The starting design was a 122-residue nanobody (VHH), modelled against a thioredoxin domain-containing protein from Schistosoma, possibly just one domain of it.

Target: MNIRVILCERCGPCKILGPRLENIMKSYMNSVLLAKVDVDQLDTVAEKYKIKVVPTVISIKNGKEIERFEGAKEEEFIRRKIEYVLAHNG

Starting design: QVQLQESGGGLVQAGGSLRLSCAVSGSDFYLPQSGWYRQAPGKQREFVASISSGGSTKYRDSVKGRFTISRDNAKNTVYLQMNSLKPEDTAVYYCNAITASSPDSNPAYLYWGQGTQVTVSS

Predicted complex (target, then binder):
């Protein structure tokens, strides 16, 4: 399972979400790979995933987007989304 | 709503210069970051330059020293000064902007312009 985070390092919500995700990922190191993508590196990612806001978090399983959320969210929300995707078989 | 309009593209001989403008219009917005991308036919869109509200800049390596990004906060306009143009700089140039109603807005919105053609002849 891969999580891609599209963020702007200079934006307040992105500054909060980035470290929060890194801390959460400590609980999922064997099952989840986190990739951070800065908006300056949106060569193909914005086009492929139709990014409209930052931060945007996209959960990918077997090469397919399963879930996304927009904006900085609280830890419990993020953990529920990760568990949903880990349990997802489709 | 926020709108972006590029201008300043055209046909120029190699070694020449162009200045692109991106006018960012709308009400009640803060502009933490904007930038320029380009897309040549049959190729993927690629990063060219970005500038933050504080004036910090980044450039694609192949344009460093030739291109300069700047902004006029009073006009909400972002510029790309392109010097020493080469045929490989030929592309549609797009500006983008991240906008928000405040620095703490969650999320911030990413807008794109419609593009302006730059053609550099040999």
């Amino acid at each position: 399972m891969n999580i891609r985070v599209i963020l702007c390092e200079r934006c307040g919500p992105c500054k909060i979400l980035g470290p929060r995700l890194e801390n959460i990922m400590k609980s999922y190191m064997n099952s989840v790979l986190l990739a951070k993508v800065d908006v300056d590196q949106l060569d193909t990612v914005a086009e492929k995933y139709k990014i409209k806001v930052v931060p945007t978090v996209i959960s990918i399983k077997n090469g397919k987007e399963i879930e996304r959320f927009e904006g900085a969210k609280e830890e419990e929300f993020i953990r529920r989304k990760i568990e949903y995707v880990l349990a997802h078989n489709g | 709503q926020v709108q972006l309009q590029e201008s300043g593209g055209g046909l120029v001989q190699a070694g020449g210069s162009l200045r692109l403008s991106c006018a960012v219009s709308g009400s009640d917005f803060y502009l933490p970051q904007s930038g320029w991308y380009r897309q040549a036919p049959g190729k993927q869109r690629e990063f060219v330059a970005s500038i933050s509200s504080g004036g910090s800049t980044k450039y694609r390596d192949s344009v460093k020293g030739r291109f300069t990004i700047s902004r006029d906060n009073a006009k909400n306009t972002v510029y790309l000064q392109m010097n020493s143009l080469k045929p490989e700089d030929t592309a549609v140039y797009y500006c983008n902007a991240i906008t928000a109603s405040s620095p703490d807005s969650n999320p911030a919105y990413l807008y794109w312009g419609q593009g302006t053609q730059v053609t550099v002849s040999s």

Residues are numbered sequentially along each chain, not by an antibody scheme. Every structure and binding change described here was predicted by a computer model, and none was measured.

The nanobody sat mostly on target loops. Its CDR3 ran along one side of the site, with A108, L110 and N106 hydrogen bonding to the backbone of target V54, K52 and A72 respectively. Binder P107 and Y109 rested on target V53, and I98 lay against target C8, V39 and V54. In CDR1, P32 touched target C11.

The other side was more polar. Target D40 took hydrogen bonds from binder Q33 and S50 and a salt bridge from K58, while target R10 met binder S52 and S56. Framework residues Y37, Q44 and F47 reached the target between V39 and T44.

## Mutant 1: I98L+L110S

Both edits fell in CDR3, where I98 touched target C8, V39 and V54 and L110 paired its backbone with target K52. The mutant scored far below the starting design, which remained the current lead. The model could not place it reliably. Leucine branches differently from isoleucine, and serine is much smaller and more polar than leucine, so either edit may have disturbed the fit.

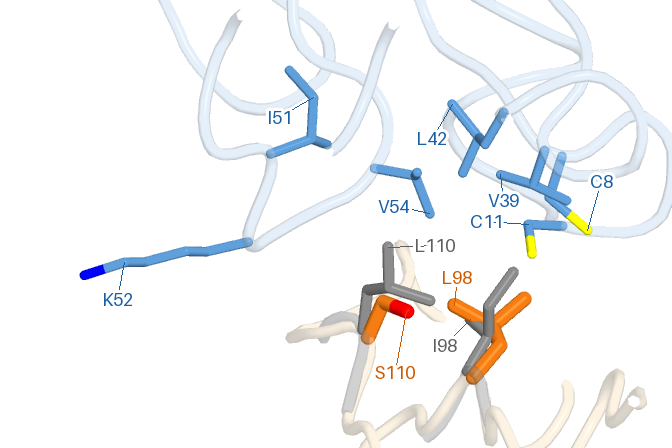
I98L+L110S laid onto the earlier design's pose near target C8, V39, K52 and V54, with old side chains gray, new ones orange and target residues blue. These views use one predicted model apiece and draw its polar contacts as dashes; the text goes by what most predictions agree on, which may be fewer bonds.

## Mutant 2: S50H+P107S

S50 in CDR2 hydrogen bonded to target D40, and P107 in CDR3 rested on target V53. Predicted affinity was essentially unchanged, and the current lead stayed. H50 leaned on target V39 instead, while S107 only grazed its neighbors. Binder Q33 also lost its bond to D40, but new contacts from Q33, Y37 and F47 may have compensated.

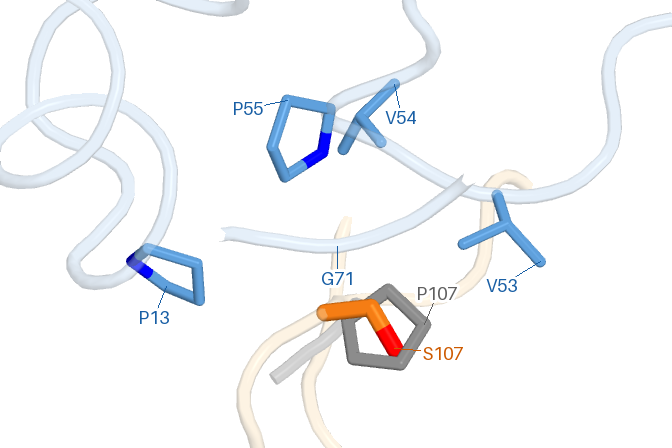
P107S beside target P13, V53, V54, P55 and G71.

## Mutant 3: S50A+L110Q

These edits removed the hydroxyl that bonded to target D40 and put a polar side chain on the residue paired with target K52. They were expected to reduce affinity sharply. No dependable binding mode emerged, so the lost hydroxyl and the lost leucine were both possible causes.

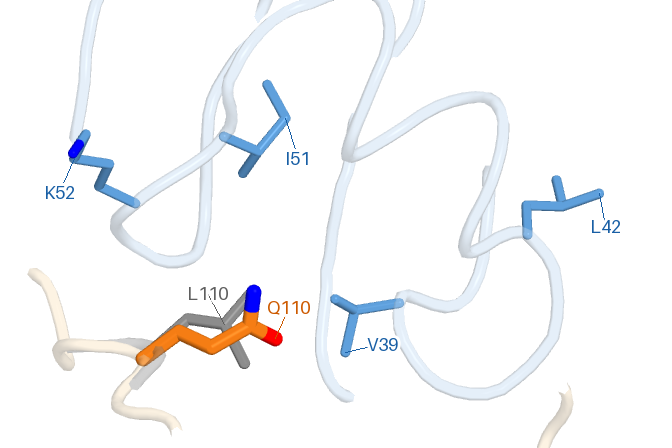
L110Q near target V39, L42, I51 and K52.

## Mutant 4: Q33K+N106A+P107A

Q33 in CDR1 touched target C8 and bonded to D40. N106 lay against target P13, G71 and A72, and P107 against V53. The mutant scored level with the current lead and was not kept. K33 formed salt bridges with target D38 and D40, A106 held A72 through its backbone, and A107 made only light contact. The added charge pairing may have offset the lost packing, or all three edits may have mattered little.

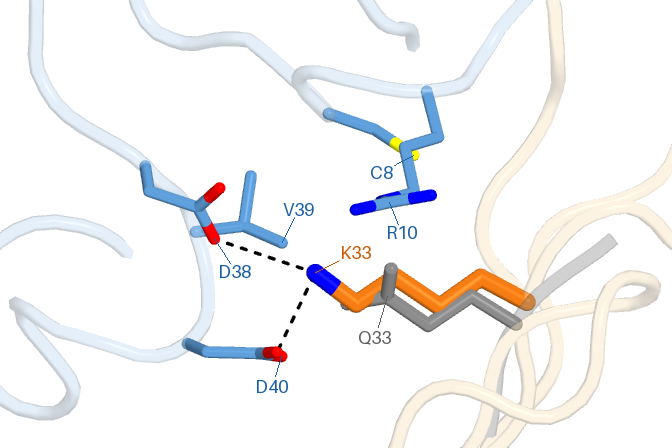
Q33K with target C8, R10, D38, V39 and D40.

## Mutant 5: Q33Y+K58Y

Both old residues engaged target D40, Q33 by a hydrogen bond and K58 by a salt bridge. K58 also sat near the like charge of target R10. No real change in affinity was expected, and the current lead held. Y33 kept the D40 bond and lay against target C8 and V39, whereas Y58 hardly reached D40. Extra packing and relief from repulsion plausibly balanced the missing salt bridge.

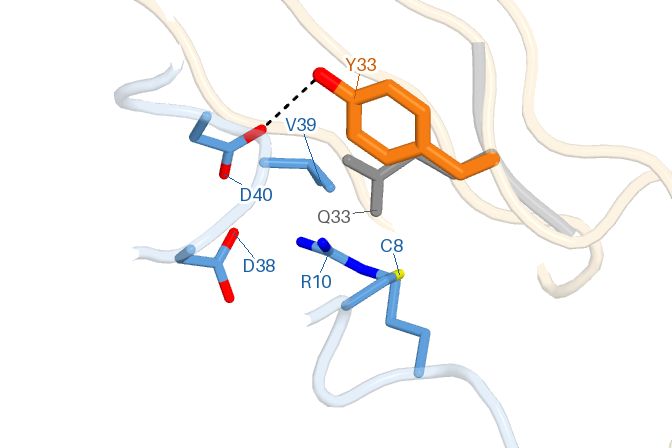
Q33Y with target C8, R10, D38, V39 and D40.

## Mutant 6: P103A+L110F

P103 in CDR3 only brushed target G12 and P13, while L110 made the backbone bond to target K52. This pair scored far below the current lead. The predicted placement was unreliable. An aromatic ring may have fitted poorly at 110, though removing a proline could also have loosened the loop.

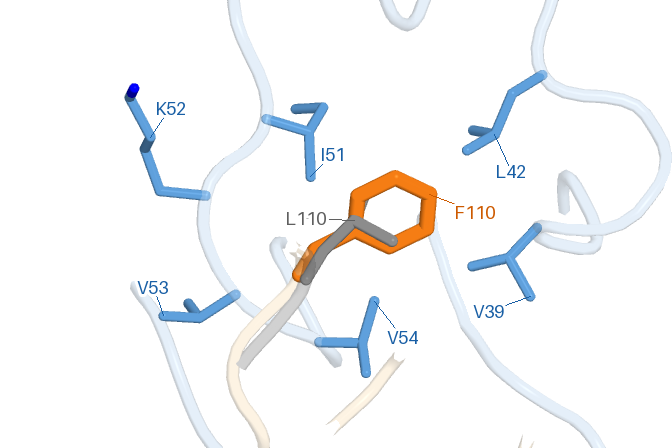
L110F near target V39, L42 and I51 to V54.

## Mutant 7: S50R+L110R

Arginines replaced S50, a partner of target D40, and L110, the partner of target K52. The edits were expected to reduce affinity. R50 nevertheless formed salt bridges with target E9, D38 and D40, and R110 kept the backbone bond while adding a salt bridge to target D43. Binder P32, Q33 and Q44 lost packing contacts, so accommodating two long charged side chains may have cost more than the ion pairs returned.

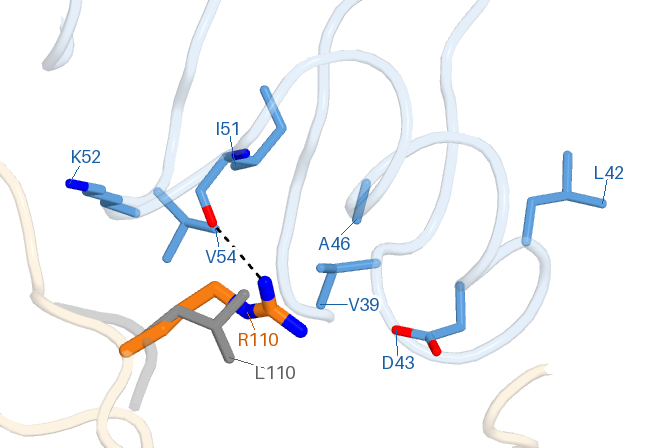
L110R among target V39, L42, D43, I51 and K52.

## Mutant 8: K58R+L110A

K58 lay between an attraction to target D40 and a repulsion from target R10, and L110 bonded to the backbone of target K52. The mutant fell far below the current lead in score, with no trustworthy pose. Since arginine preserved the charge at 58, the shortened side chain at 110 was the likelier cause, especially given the earlier results there.

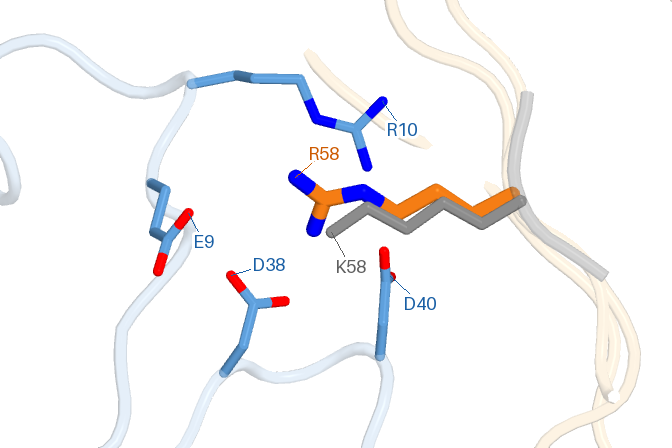
K58R near target E9, R10, D38 and D40.

## Mutant 9: P32K+Y109Q+L110Q

Binder P32 touched target C11, Y109 covered V53, and L110 paired with K52. A large drop in affinity was expected from the three edits. The model found no convincing way to dock the mutant. Each edit put a flexible polar side chain in place of a largely nonpolar one, which probably suited these surfaces poorly.

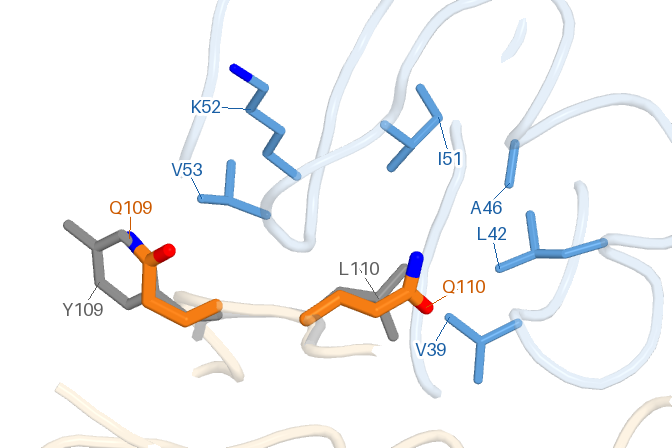
Y109Q+L110Q laid onto the earlier design's pose, near target V39, L42, I51, K52 and V53.

## Mutant 10: S50T+I98N

S50 bonded to target D40, and I98 sat against target C8, V39 and V54. The mutant scored far below the current lead, and its position on the target was uncertain. Threonine retained a hydroxyl, whereas asparagine brought an amide to a hydrophobic patch, making I98N the more plausible cause.

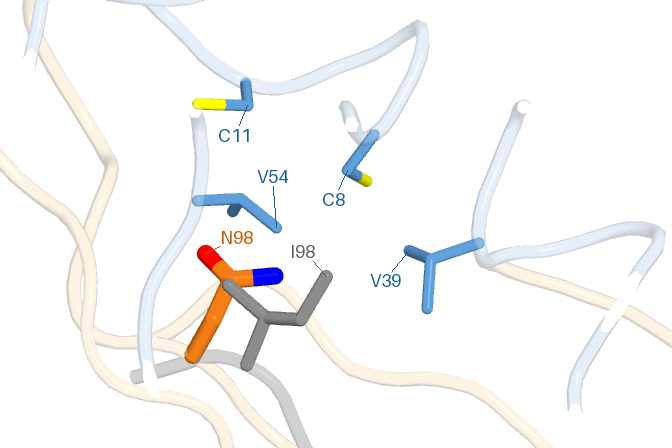
I98N near target C8, C11, V39 and V54.

## Mutant 11: I51V+D104W+L110V

Binder I51 in CDR2 and D104 in CDR3 made only glancing contact with target R10 and P13 respectively, and L110 paired with target K52. The combination scored below the current lead. V110 kept the backbone bond and touched target K52 and V53, W104 merely skimmed G12 and P13, and V51 had no lasting contact. These contacts did not explain the decline.

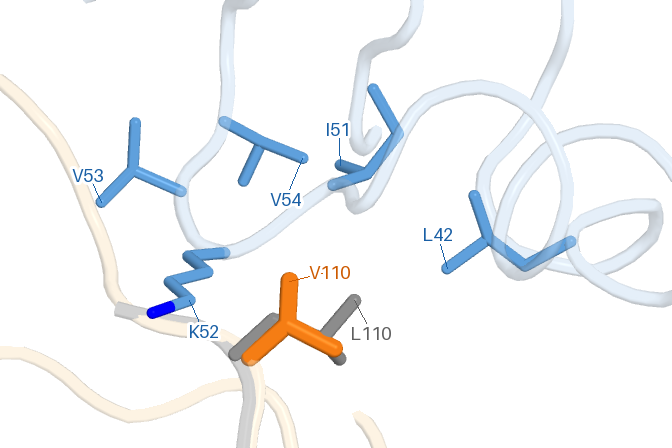
L110V beside target L42 and I51 to V54.

## Mutant 12: K58Q+A108K

K58 supplied a salt bridge to target D40, and A108 paired its backbone with target V54. Affinity was expected to fall steeply, and no reliable complex was predicted. Because the Q33Y+K58Y mutant had tolerated losing that salt bridge, suspicion fell on A108K, whose long side chain may have crowded the closely paired backbones.

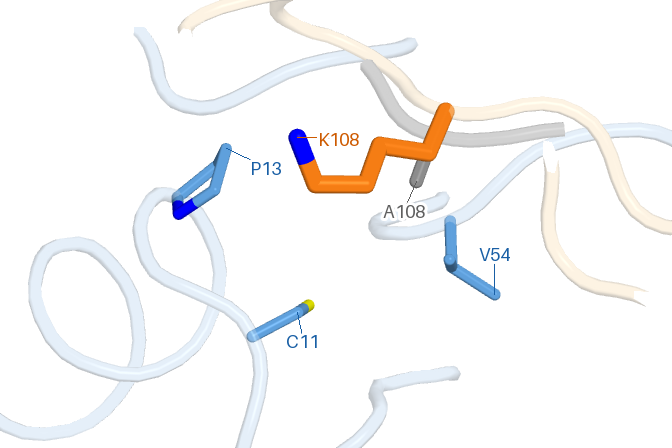
A108K near target C11, P13 and V54.

## Mutant 13: D104I+L110F

D104 sat at the fringe of target P13, and L110 bonded to target K52. The score was far below that of the current lead. Again the model could not settle on a pose. L110F had now given this result with different partner edits, suggesting that the ring itself was unwelcome.

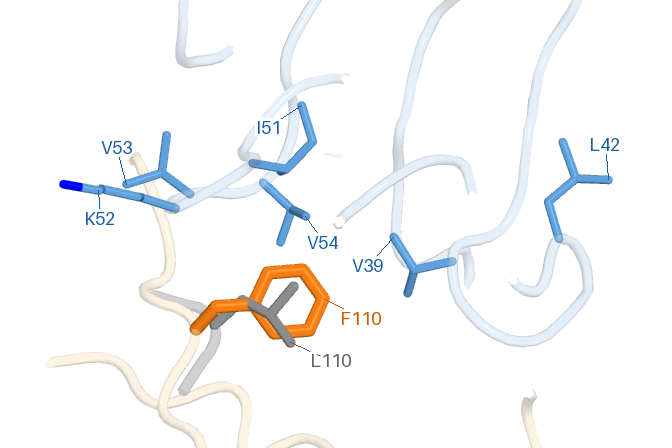
L110F with target V39, L42 and I51 to V54.

## Mutant 14: I98W+N106H

I98 contacted target C8, V39 and V54, while N106 touched target P13 and G71 and bonded to A72. These edits were expected to reduce affinity greatly. W98 left C8 and spread over target V39 and K52 to V54, and H106 lost the A72 bond, keeping only a faint contact with P13. The bulky indole may have shifted CDR3, although the edits could not be judged separately.

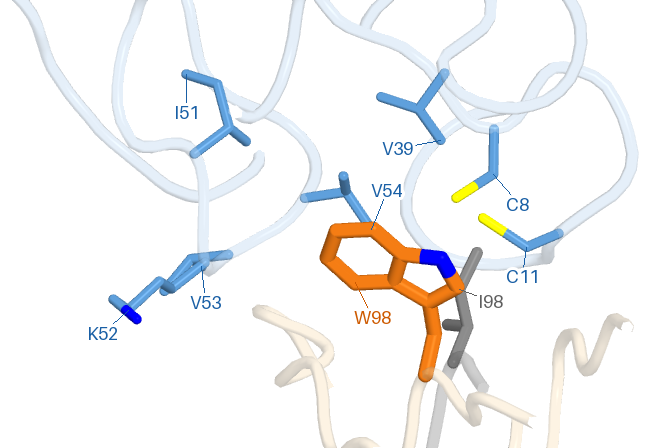
I98W among target C8, C11, V39 and I51 to V54.

## Mutant 15: P32Y+N106M

P32 rested on target C11, and N106 hydrogen bonded to the backbone of target A72. The mutant scored below the current lead. Y32 reached both target C11 and P13, and M106 lay against target P13, I16 and A72 without the hydrogen bond. That bond had also vanished with histidine but survived with alanine, so its loss may have outweighed the added packing.

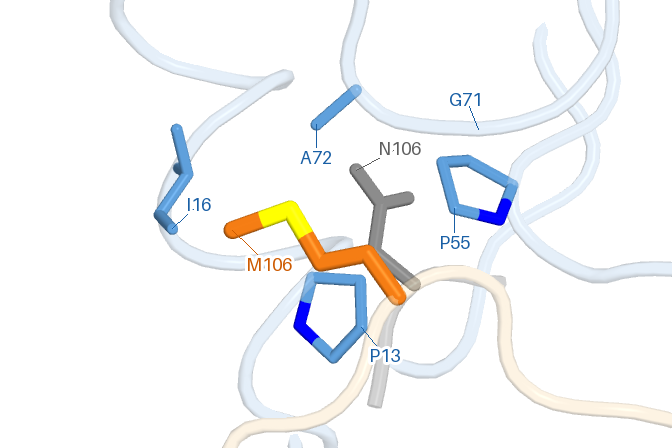
N106M beside target P13, I16, P55, G71 and A72.

## Mutant 16: I51L+P107G+L110Q

Binder I51 grazed target R10, P107 leaned on target V53, and L110 paired with target K52. The edits were expected to reduce affinity severely and left no credible pose. Glycine may have made CDR3 too flexible, but L110Q was the common thread with earlier mutants that behaved this way.

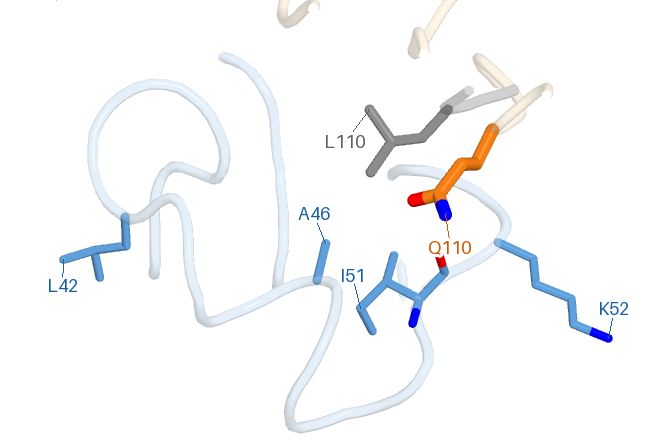
L110Q near target L42, A46, I51 and K52.

## Mutant 17: T99V+S105E

Both positions were in CDR3, where T99 had no persistent target contact and S105 just brushed target P13. The mutant scored above the starting design and became the current lead. V99 and E105 were no more engaged than before. Elsewhere, binder P32 gained contact with target R10, P107 reached target G71, and K58 was no longer close to R10's charge. The benefit was probably indirect, perhaps through loop shape.

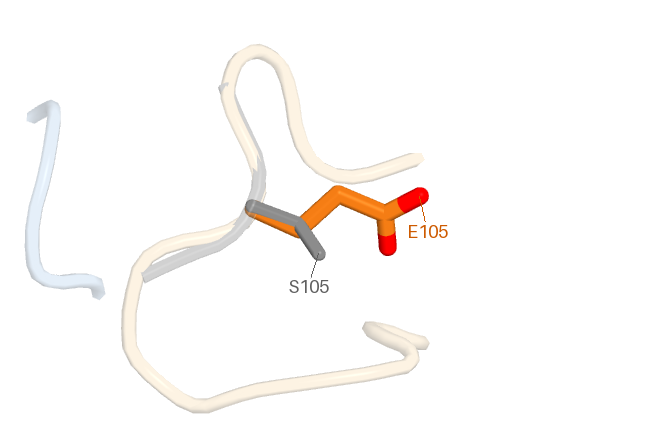
S105E, with no target residue close enough to be drawn.

## Mutant 18: P32F+P107A

In the new current lead, P32 touched target R10 and C11, and P107 touched target V53 and G71. The edits were expected to enhance affinity and were carried forward. F32 covered target C11, G12 and P13, while A107 made only slight contact. Binder Q33, S50 and S56 gained hydrogen bonds to target R10, although I98 and Y37 lost some contacts.

The ring at 32 was the likelier contributor, since P107A had earlier appeared in a neutral mutant. Tyrosine had reached much the same surface, and its benefit may have been masked by N106M.

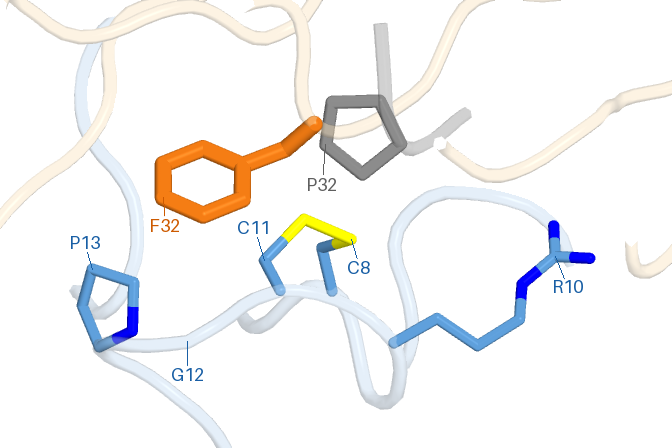
P32F with target C8, R10, C11, G12 and P13.

## Mutant 19: F32W+K58R+E105D

F32 lay across target C11 to P13, K58 now sat against the like-charged target R10, and E105 was at the edge of target P13. The mutant scored above the current lead and replaced it. W32 covered the same residues, and D105 stayed peripheral. R58 remained near R10 but formed salt bridges with target E9, D38 and D40, and binder Q44 gained a hydrogen bond to target T44. Arginine's broad charged group plausibly suited this acidic cluster, though the larger ring may also have helped.

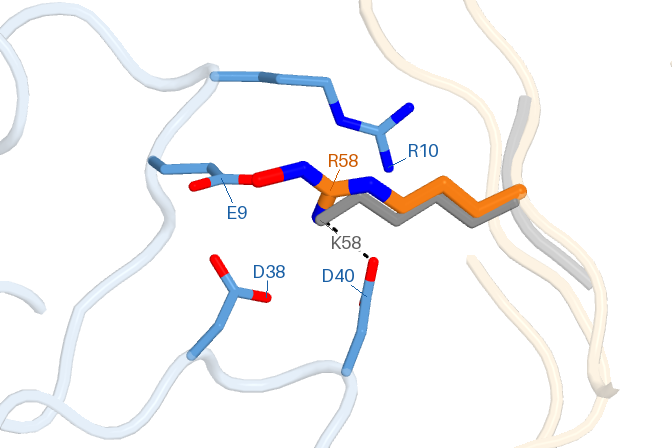
K58R among target E9, R10, D38 and D40.

## What the predictions favor

The best design overall was mutant 19, carrying P32W+K58R+T99V+S105D+P107A relative to the start. It scored far above the starting design, and its interface was predicted with confidence.

Final design: QVQLQESGGGLVQAGGSLRLSCAVSGSDFYLWQSGWYRQAPGKQREFVASISSGGSTRYRDSVKGRFTISRDNAKNTVYLQMNSLKPEDTAVYYCNAIVASSPDDNAAYLYWGQGTQVTVSS

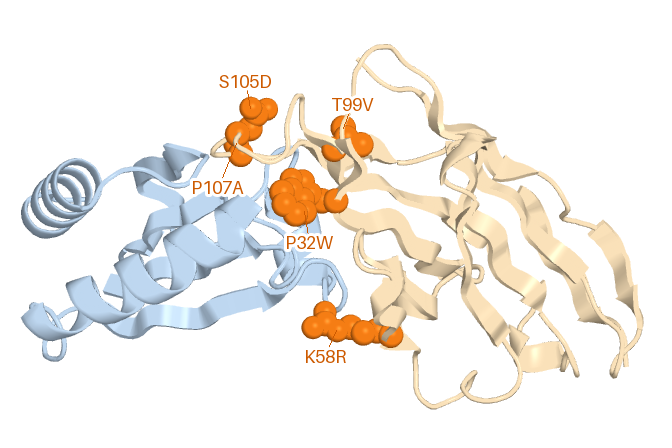
The whole final complex, with the target pale blue, the binder pale orange and the side chains that differ from the start as orange spheres.

Edits were always tested in groups, so preferences at single positions remain inferences. The predictions favor a CDR3 whose residues 106, 108 and 110 pair with the backbone of target A72, V54 and K52, with Y109 covering target V53. They favor keeping leucine at 110 and isoleucine at 98, beside target C8 and V39, since every mutant that changed either scored lower, even with similar side chains. Position 108 appears to need a small residue, and 106 one that preserves the A72 bond, such as asparagine or alanine. Position 107 tolerated alanine or serine.

Across the rest of the site, the predictions favor phenylalanine or tryptophan at binder 32 over target C11 to P13, and arginine at binder 58 facing target E9, D38 and D40. Polar residues at binder 33, 50 and 56 serve target R10, with the first two also bonding to D40. Valine at 99 and an acidic residue at 105 accompanied gains without forming firm contacts.

The changes to avoid are polar or aromatic replacements at binder 98 and 110, and bulky side chains at 106 and 108. Extra salt bridges alone did not ensure better predicted affinity, and the gains came with the CDR3 backbone pairing intact.